The target is an Smr domain-containing protein.

Target sequence: MLSLDLHPIFRNNRDIELALRQFLFRANHSGERVVEIIPGKGSGRLKARVLAFLDQKHIRRLYVRREVDAGNTGRILIYFQ

Starting nanobody, numbered sequentially along the chain: QVQLVESGGGLVQAGGSLRLSCTASGRPISLYVMAWFRQAPGKERDRVSAIIDIIGKTWYHDSVKGRFTISRDNAKNTVYLQMNSLKPEDTAVYYCAASPRVSFDDYYDNDYWGQGTQVTVSS

Folding the sequences together gives this model.
């Protein structure tokens, strides 16, 4: 399963936006069924940014549903099928 | 799933240059962290360089910084390692590797490996 771990790039908001956009567009284009985004541990600020990014109209068109792992703080699954 | 084939190894005199290629098949490499590793006789396999195309970042081991350059051509599904100013201590089998986990962490957790290509640097 393809995975994007944002924890190491947490300090740079521009890099986060680029990584999210590139990851989702490329995963959609490659025909992935499910991918994982790990926003990392912390105050939940990065996780909230990721969820807001996923709510944008042009991003929502890329996937079917998302799932936040109740047992793993911060993991978000994105289903394309 | 992803198959990796290295080429470009050989024998070169110290101070010389070589360019390694790693061509992938099965899946586009643009979503993977691509890396070069090397293993000298009697030593562990060490990471030489990595490229994380999604975030436009590269990483180099200190022993090769300024001498080696990693690059990627996604249209050819190929990763390169340009090796300049080669030294006898660069002698090793060089391996191409791919990870589906995009991260800056220094892990040996690569799912796909090439067969390796021998690089020998003579004095």
């Amino acid at each position: 399963m393809l995975s994007l771990d944002l924890h190491p790039i947490f300090r740079n908001n521009r890099d986060i936006e680029l990584a999210l956009r590139q990851f989702l567009f490329r995963a959609n284009h490659s025909g992935e069924r499910v991918v994982e985004i790990i926003p990392g541990k912390g105050s939940g600020r990065l996780k909230a940014r990721v969820l807001a990014f996923l709510d944008q109209k042009h991003i929502r068109r890329l996937y079917v549903r998302r799932e936040v792992d109740a047992g793993n703080t911060g993991r978000i699954l994105i289903y394309f099928q | 799933q992803v198959q990796l084939v290295e080429s470009g190894g050989g024998l070169v005199q110290a101070g010389g240059s070589l360019r390694l290629s790693c061509t992938a098949s099965g899946r586009p490499i643009s979503l993977y962290v691509m890396a070069w590793f090397r293993q000298a006789p009697g030593k562990e396999r060490d990471r030489v360089s990595a490229i994380i195309d999604i975030i436009g970042k590269t990483w180099y081991h200190d022993s090769v910084k300024g001498r080696f350059t990693i690059s990627r051509d996604n249209a050819k599904n190929t990763v390169y390692l340009q090796m300049n100013s080669l030294k006898p201590e660069d002698t090793a089998v060089y391996y191409c590797a791919a990870s589906p986990r995009v991260s800056f962490d220094d892990y040996y957790d690569n799912d796909y490996w090439g067969q390796g290509t021998q690089v020998t640097v003579s004095s």

All structures and binding effects here are computed predictions, not laboratory measurements.

## Variant 1: R101S

Problem: If R101S is made in the binder's CDR3 loop, does predicted binding suffer?

Solution: Yes, so the starting design stays. Arg101 only grazes the target's Ser3, yet with serine the binder has no reliable placement. That faint contact does not explain the loss.

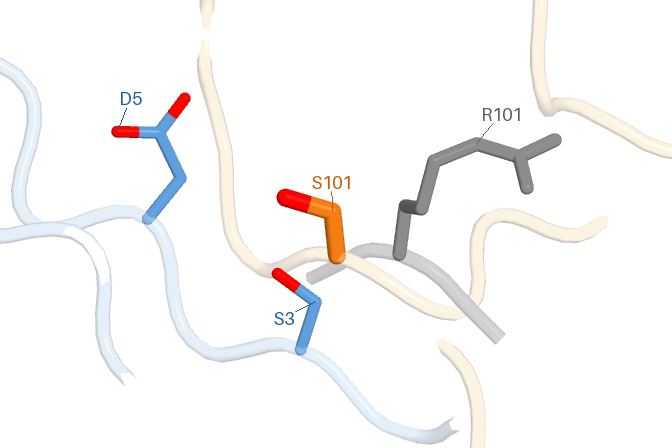
R101S near target Ser3 and Asp5, with the old side chain gray, the new one orange and target residues blue. Each close-up shows one of several predicted models, with close polar atoms joined by dashes; the discussion ignores those that don't recur across predictions.

## Variant 2: L31A

Problem: Is the effect of L31A, in CDR1, on predicted affinity positive, negative or null?

Solution: Negative. Leu31 rests against the target's Leu2, Arg26 and Ser30. Alanine is probably too short to fill that space, and the binder's position becomes uncertain.

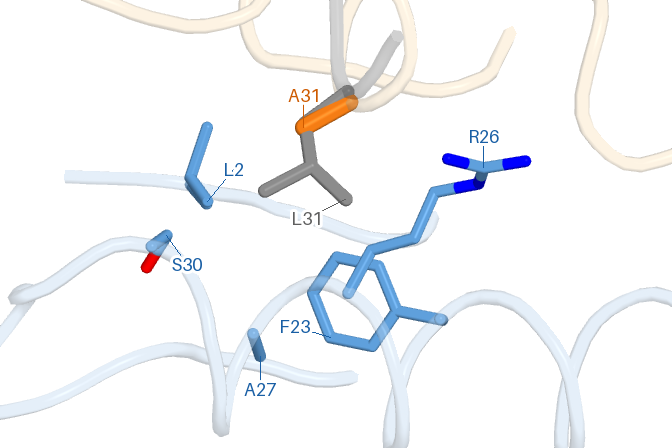
L31A beside target Leu2, Arg26 and Ser30.

## Variant 3: I54E

Problem: Would I54E, in CDR2, bind more weakly or more strongly than the best design so far?

Solution: Far more weakly, the prediction says. Ile54 lies along a target helix, touching Ala19, Gln22, Phe23 and Arg26. Glutamate yields no convincing complex, plausibly because burying a charge on this partly nonpolar surface is costly.

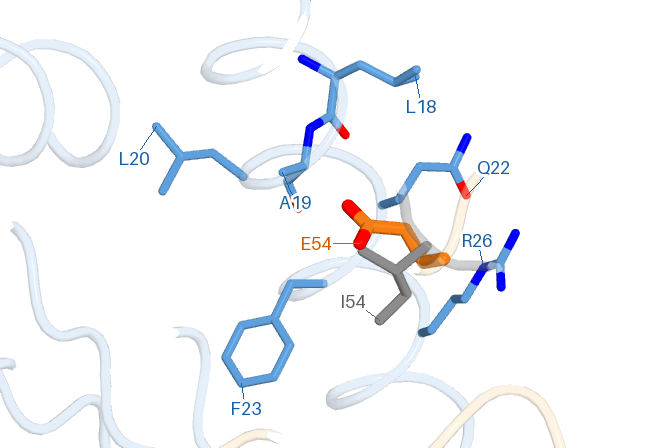
I54E laid onto the earlier pose, near target Ala19, Gln22, Phe23 and Arg26.

## Variant 4: L31E and D53Q

Problem: Would I regret ordering L31E with the CDR2 replacement D53Q?

Solution: Probably; predicted binding gets much worse, with no dependable pose. Leu31 leans on the target's Arg26 while Asp53 forms a salt bridge to it. The pair removes both a hydrophobic surface and that bridge's negative charge, and their costs cannot be separated.

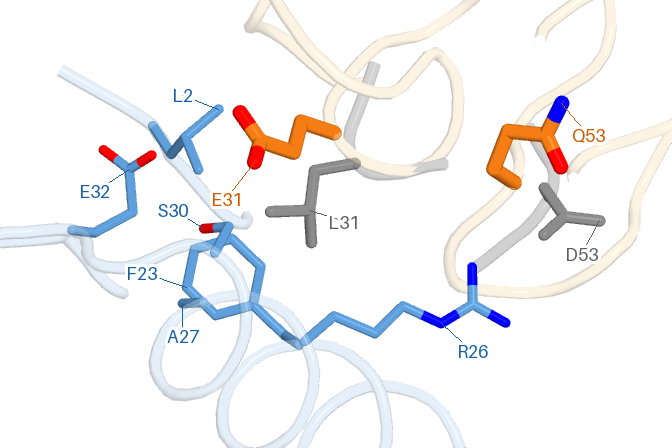
L31E and D53Q laid onto the earlier pose, around target Leu2, Arg26 and Ser30.

## Variant 5: R27N and S103I

Problem: If R27N in CDR1 joins S103I in CDR3, does binding suffer?

Solution: Yes, it is expected to. Arg27 forms a salt bridge with the target's Glu32, and Ser103 brushes the target's Asp5. Losing the charge pair or setting a greasy group beside an acid could explain the variant's uncertain placement.

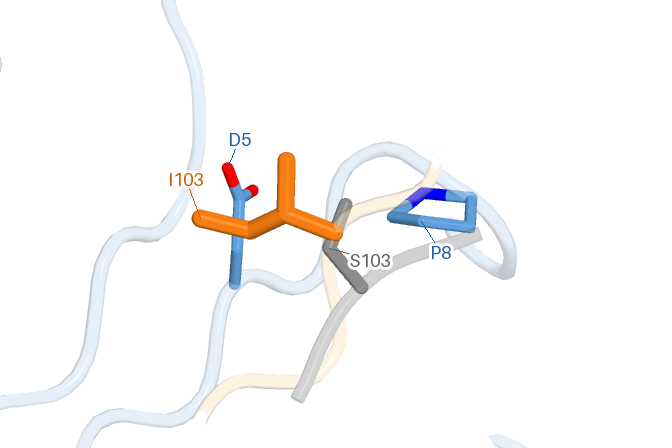
S103I near target Asp5 and Pro8.

## Variant 6: L31Y

Problem: Is L31Y positive, negative or neutral for modelled affinity?

Solution: Negative, so the starting design still leads. Tyrosine finds no clear fit where leucine meets the target's Leu2, Arg26 and Ser30. Since alanine also loses, the site seems to prefer a medium-sized hydrophobic side chain.

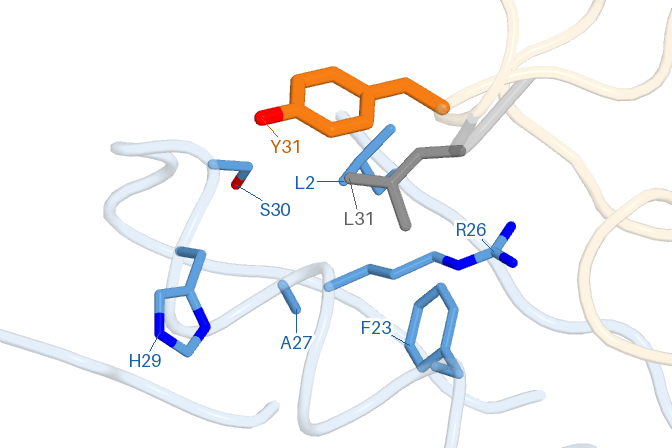
L31Y among target Leu2, Arg26, His29 and Ser30.

## Variant 7: S103N

Problem: Would S103N weaken or strengthen binding relative to the best design so far?

Solution: Strengthen it, by prediction, and S103N is carried forward. Serine hardly reaches the target's Asp5, whereas the longer, still polar asparagine settles against it. Elsewhere, binder Ile55 gains contact with target Leu18 and binder Arg101 with target Ser3, while binder Ser30 eases off target Arg26. The benefit may therefore be spread across the interface.

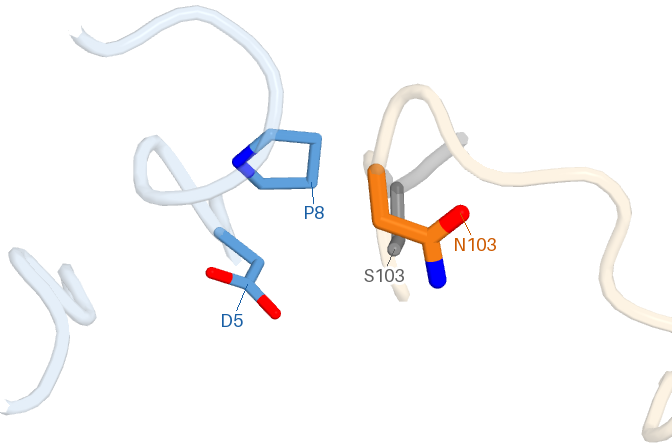
S103N beside target Asp5 and Pro8.

## Variant 8: F104P

Problem: Is F104P, in CDR3, an order I'd regret?

Solution: Probably; computed binding worsens. Phe104 spans the target's Leu4, Pro8 and Ile9, but proline's small ring reaches only Ile9. Binder Ile54 picks up target Phe23, and binder Asn103 hydrogen-bonds to target Asp5, apparently without making up the difference.

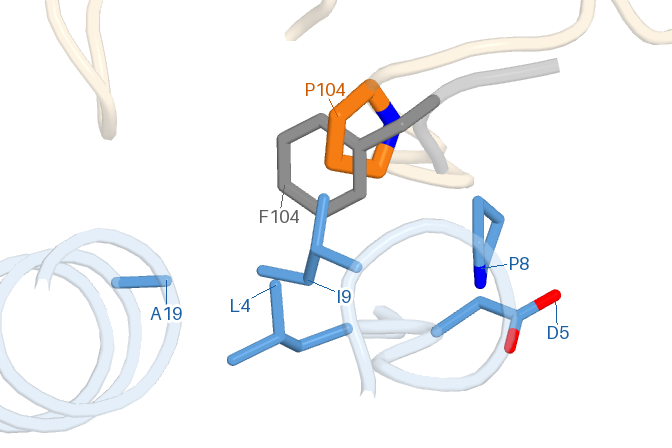
F104P near target Leu4, Pro8 and Ile9.

## Variant 9: I54V

Problem: If I54V is made, does predicted binding suffer?

Solution: Yes, severely. Ile54 fits against the target's Ala19, Gln22 and Arg26. Valine is similarly hydrophobic and just one carbon smaller, yet no trustworthy complex emerges, suggesting that exact shape matters here.

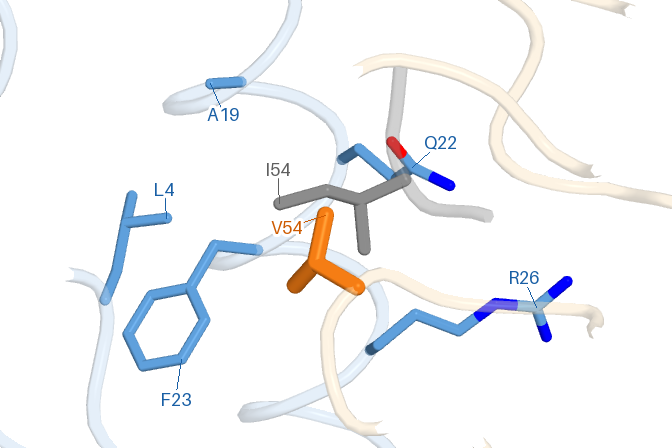
I54V facing target Ala19, Gln22 and Arg26.

## Variant 10: V102I and D105E

Problem: Is the combined effect of V102I and D105E, both in CDR3, positive, negative or null?

Solution: Positive for predicted affinity, and both are kept. Ile102 retains valine's backbone hydrogen bonds to Ser3 and Asp5 on a target strand and its contact with target Leu4, and now reaches target Phe23. Glu105 touches target Pro8 just as aspartate does, and binder Tyr32 gains target Leu2. The added hydrophobic contact is a plausible cause, but neither replacement is tested alone.

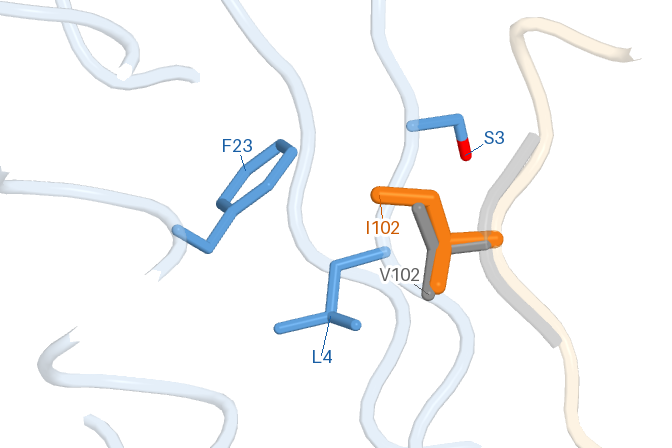
V102I beside target Ser3, Leu4 and Phe23.

## Variant 11: F104P

Problem: In this updated design, would F104P make binding weaker or stronger?

Solution: Weaker, according to the model. Phenylalanine's contacts with target Leu4, Pro8 and Ile9 give way to a glancing touch on target Phe10, probably leaving that hydrophobic patch uncovered. Binder Ile54 gains target Phe23, and binder Ile55 trades target Leu18 for Phe10.

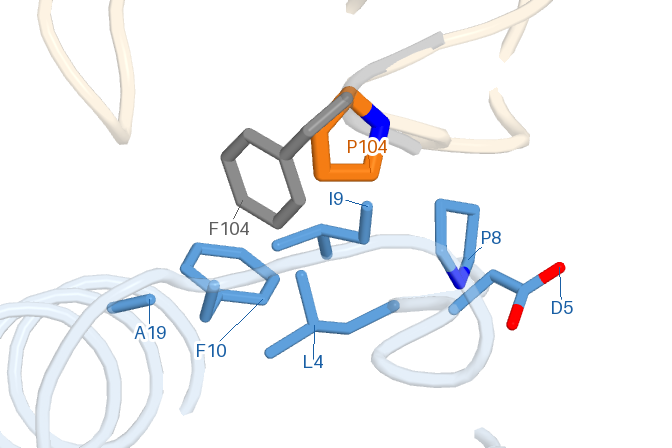
F104P near target Leu4, Pro8, Ile9 and Phe10.

## Variant 12: Y32D and I54V

Problem: Would I regret ordering Y32D, in CDR1, together with I54V?

Solution: Probably; expected binding falls sharply and the pose is unresolved. Aspartate puts a charge where Tyr32 meets the target's nonpolar Leu2. However, I54V is already very costly alone, so this says little about Y32D.

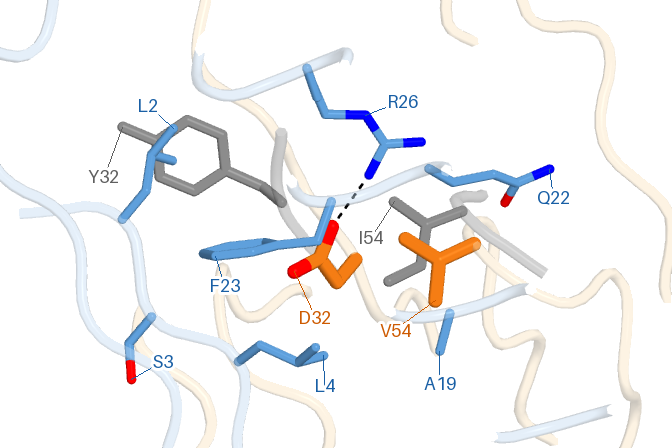
Y32D and I54V with target Leu2, Ala19, Gln22 and Arg26.

## Variant 13: S30V and I102D

Problem: If S30V in CDR1 is paired with I102D, does binding suffer?

Solution: Yes, in the prediction, and the binder shifts to a different pose. Its Ser30 has a backbone hydrogen bond with target Arg26, whereas Val30 lands by target Phe10. Asp102 holds no stable contact, giving up isoleucine's strand bonds and its hold on target Leu4 and Phe23. Either replacement could drive the move.

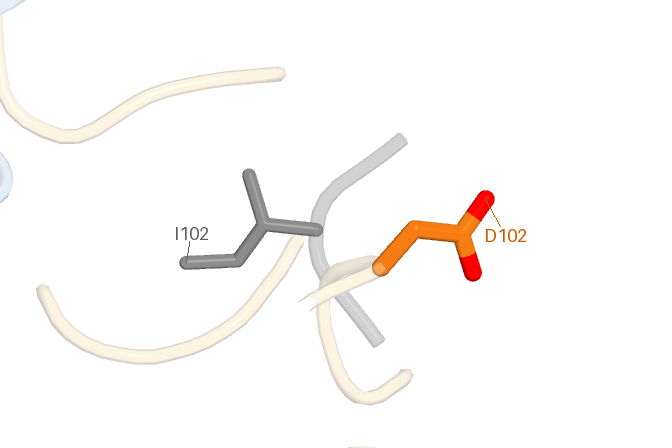
I102D with the old binder laid onto the new pose and no target residue close enough to draw.

## Variant 14: I102H

Problem: Does I102H have a positive, negative or null effect on computed affinity?

Solution: Positive, making this the best design so far. His102 preserves the backbone bonds to target Ser3 and Asp5 and the contacts with target Leu4 and Phe23, and adds a hydrogen bond to Ser3's backbone. A ring that can both pack and hydrogen-bond seems well suited here, even though binder Tyr32 loses target Leu2.

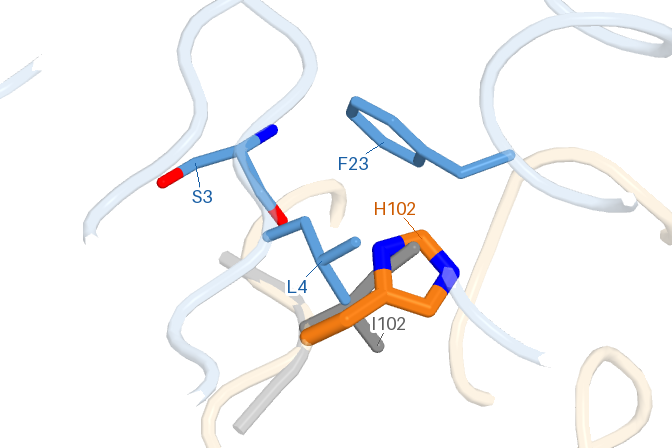
I102H beside target Ser3, Leu4 and Phe23.

## Variant 15: F104P

Problem: With His102 in place, would the F104P variant bind more weakly or more strongly?

Solution: Much more weakly, as modelled. Phe104 covers the target's Leu4 and Ile9, and with proline the binder cannot be placed reliably. Proline removes the aromatic surface and restricts the backbone, and either could explain its repeated losses.

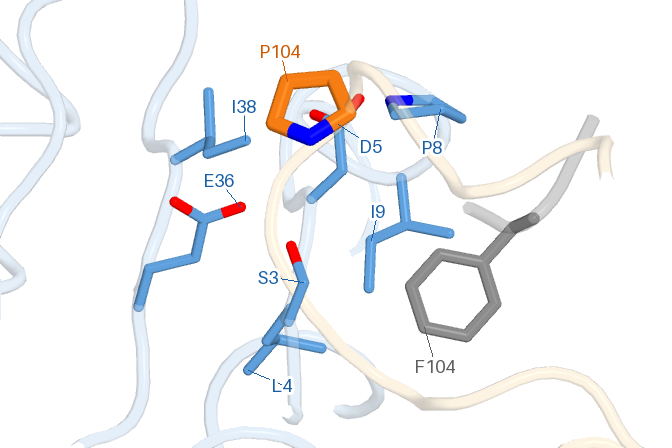
F104P laid onto the earlier pose, near target Leu4, Pro8 and Ile9.

## Variant 16: L31A

Problem: Would I regret ordering L31A now that CDR3 has changed?

Solution: Probably; predicted binding drops steeply and no clear pose remains. Leu31's contacts with target Leu2, Arg26 and Ser30 apparently still matter despite the gains in CDR3.

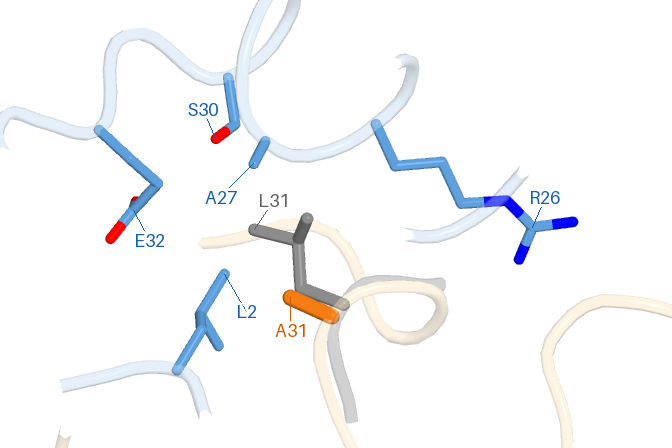
L31A laid onto the earlier pose, by target Leu2, Arg26 and Ser30.

## Variant 17: R27Y and I54W

Problem: If R27Y and I54W are made together, does modelled binding suffer?

Solution: Yes, heavily. Tyrosine cannot reproduce Arg27's salt bridge to target Glu32, and tryptophan may be too bulky for Ile54's seat against target Ala19, Gln22 and Arg26. The complex is uncertain, and neither replacement can be singled out.

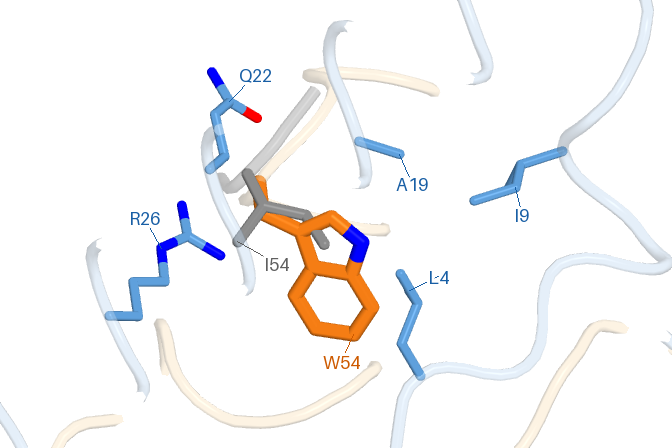
I54W near target Ala19, Gln22 and Arg26.

## Variant 18: P100S

Problem: Is P100S, in CDR3, positive, negative or neutral for predicted affinity?

Solution: Positive, and it is kept. Like proline, Ser100 touches target Leu2 and shares a backbone hydrogen bond with target Ser3. It also hydrogen-bonds to the backbone of target Met1, which may outweigh binder Arg101 losing its contact with target Ser3.

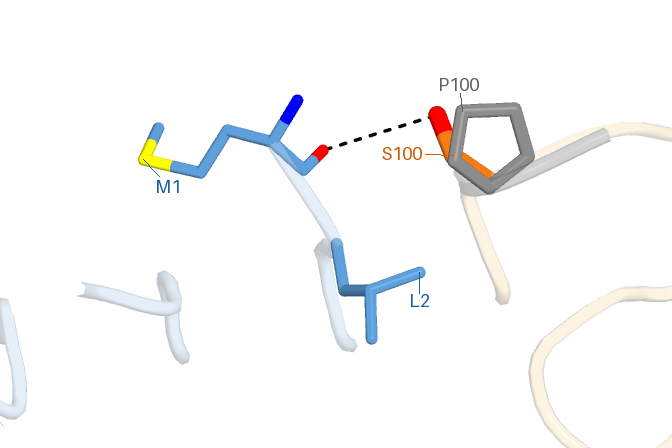
P100S beside target Met1 and Leu2.

## Variant 19: H102K

Problem: Would H102K bind more weakly or more strongly than the best design so far?

Solution: Far more weakly, by prediction, so histidine stays. His102 bonds to the target strand and nestles against target Leu4 and Phe23, while lysine gives no credible pose. A long, charged chain probably suits those nonpolar neighbors poorly.

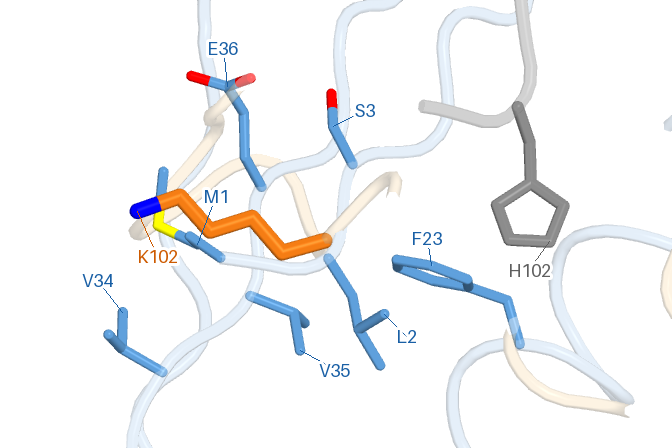
H102K laid onto the earlier pose, near target Leu2, Ser3 and Phe23.

## What the target wants

Variant 18 is the best design overall. It carries P100S, V102H, S103N and D105E, and is predicted to bind far better than the start, with a confidently modelled interface.

Final sequence: QVQLVESGGGLVQAGGSLRLSCTASGRPISLYVMAWFRQAPGKERDRVSAIIDIIGKTWYHDSVKGRFTISRDNAKNTVYLQMNSLKPEDTAVYYCAASSRHNFEDYYDNDYWGQGTQVTVSS

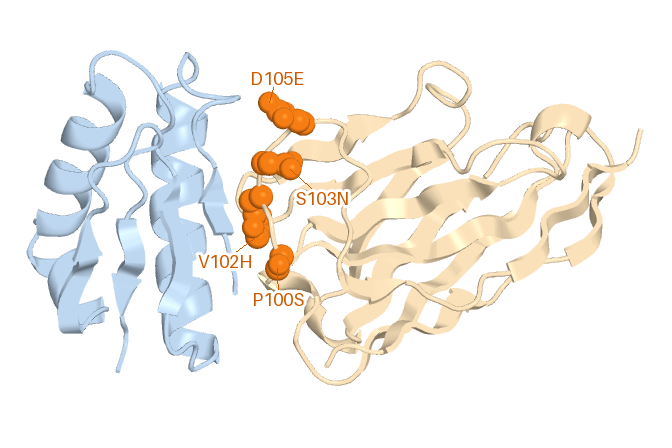
The final complex, with the target pale blue, the binder pale orange and the changed side chains as orange spheres.

The predictions favor a CDR3 that pairs its backbone with the target strand at Ser3 and Asp5, through binder positions 100 and 102. Serine at 100 and histidine at 102 add hydrogen bonds to the target backbone, and 102 seems to prefer an uncharged side chain large enough to reach target Phe23. Phenylalanine at 104 covers target Leu4 and Ile9. Asparagine is favored at 103, although its contact with target Asp5 does not persist in the final complex. Glu105 meets target Pro8, with no separate evidence of benefit.

Along the target helix, the predictions favor keeping the binder's closely fitted hydrophobic residues, Leu31 and Ile54. Around them, binder Arg27, Asp53 and Lys57 form salt bridges to target Glu32, Arg26 and Asp15 respectively, though no variant isolates their value.

They argue against shrinking or enlarging Leu31, trimming or charging Ile54, placing a charged side chain at 102, swapping Arg101 for serine, and putting proline at 104.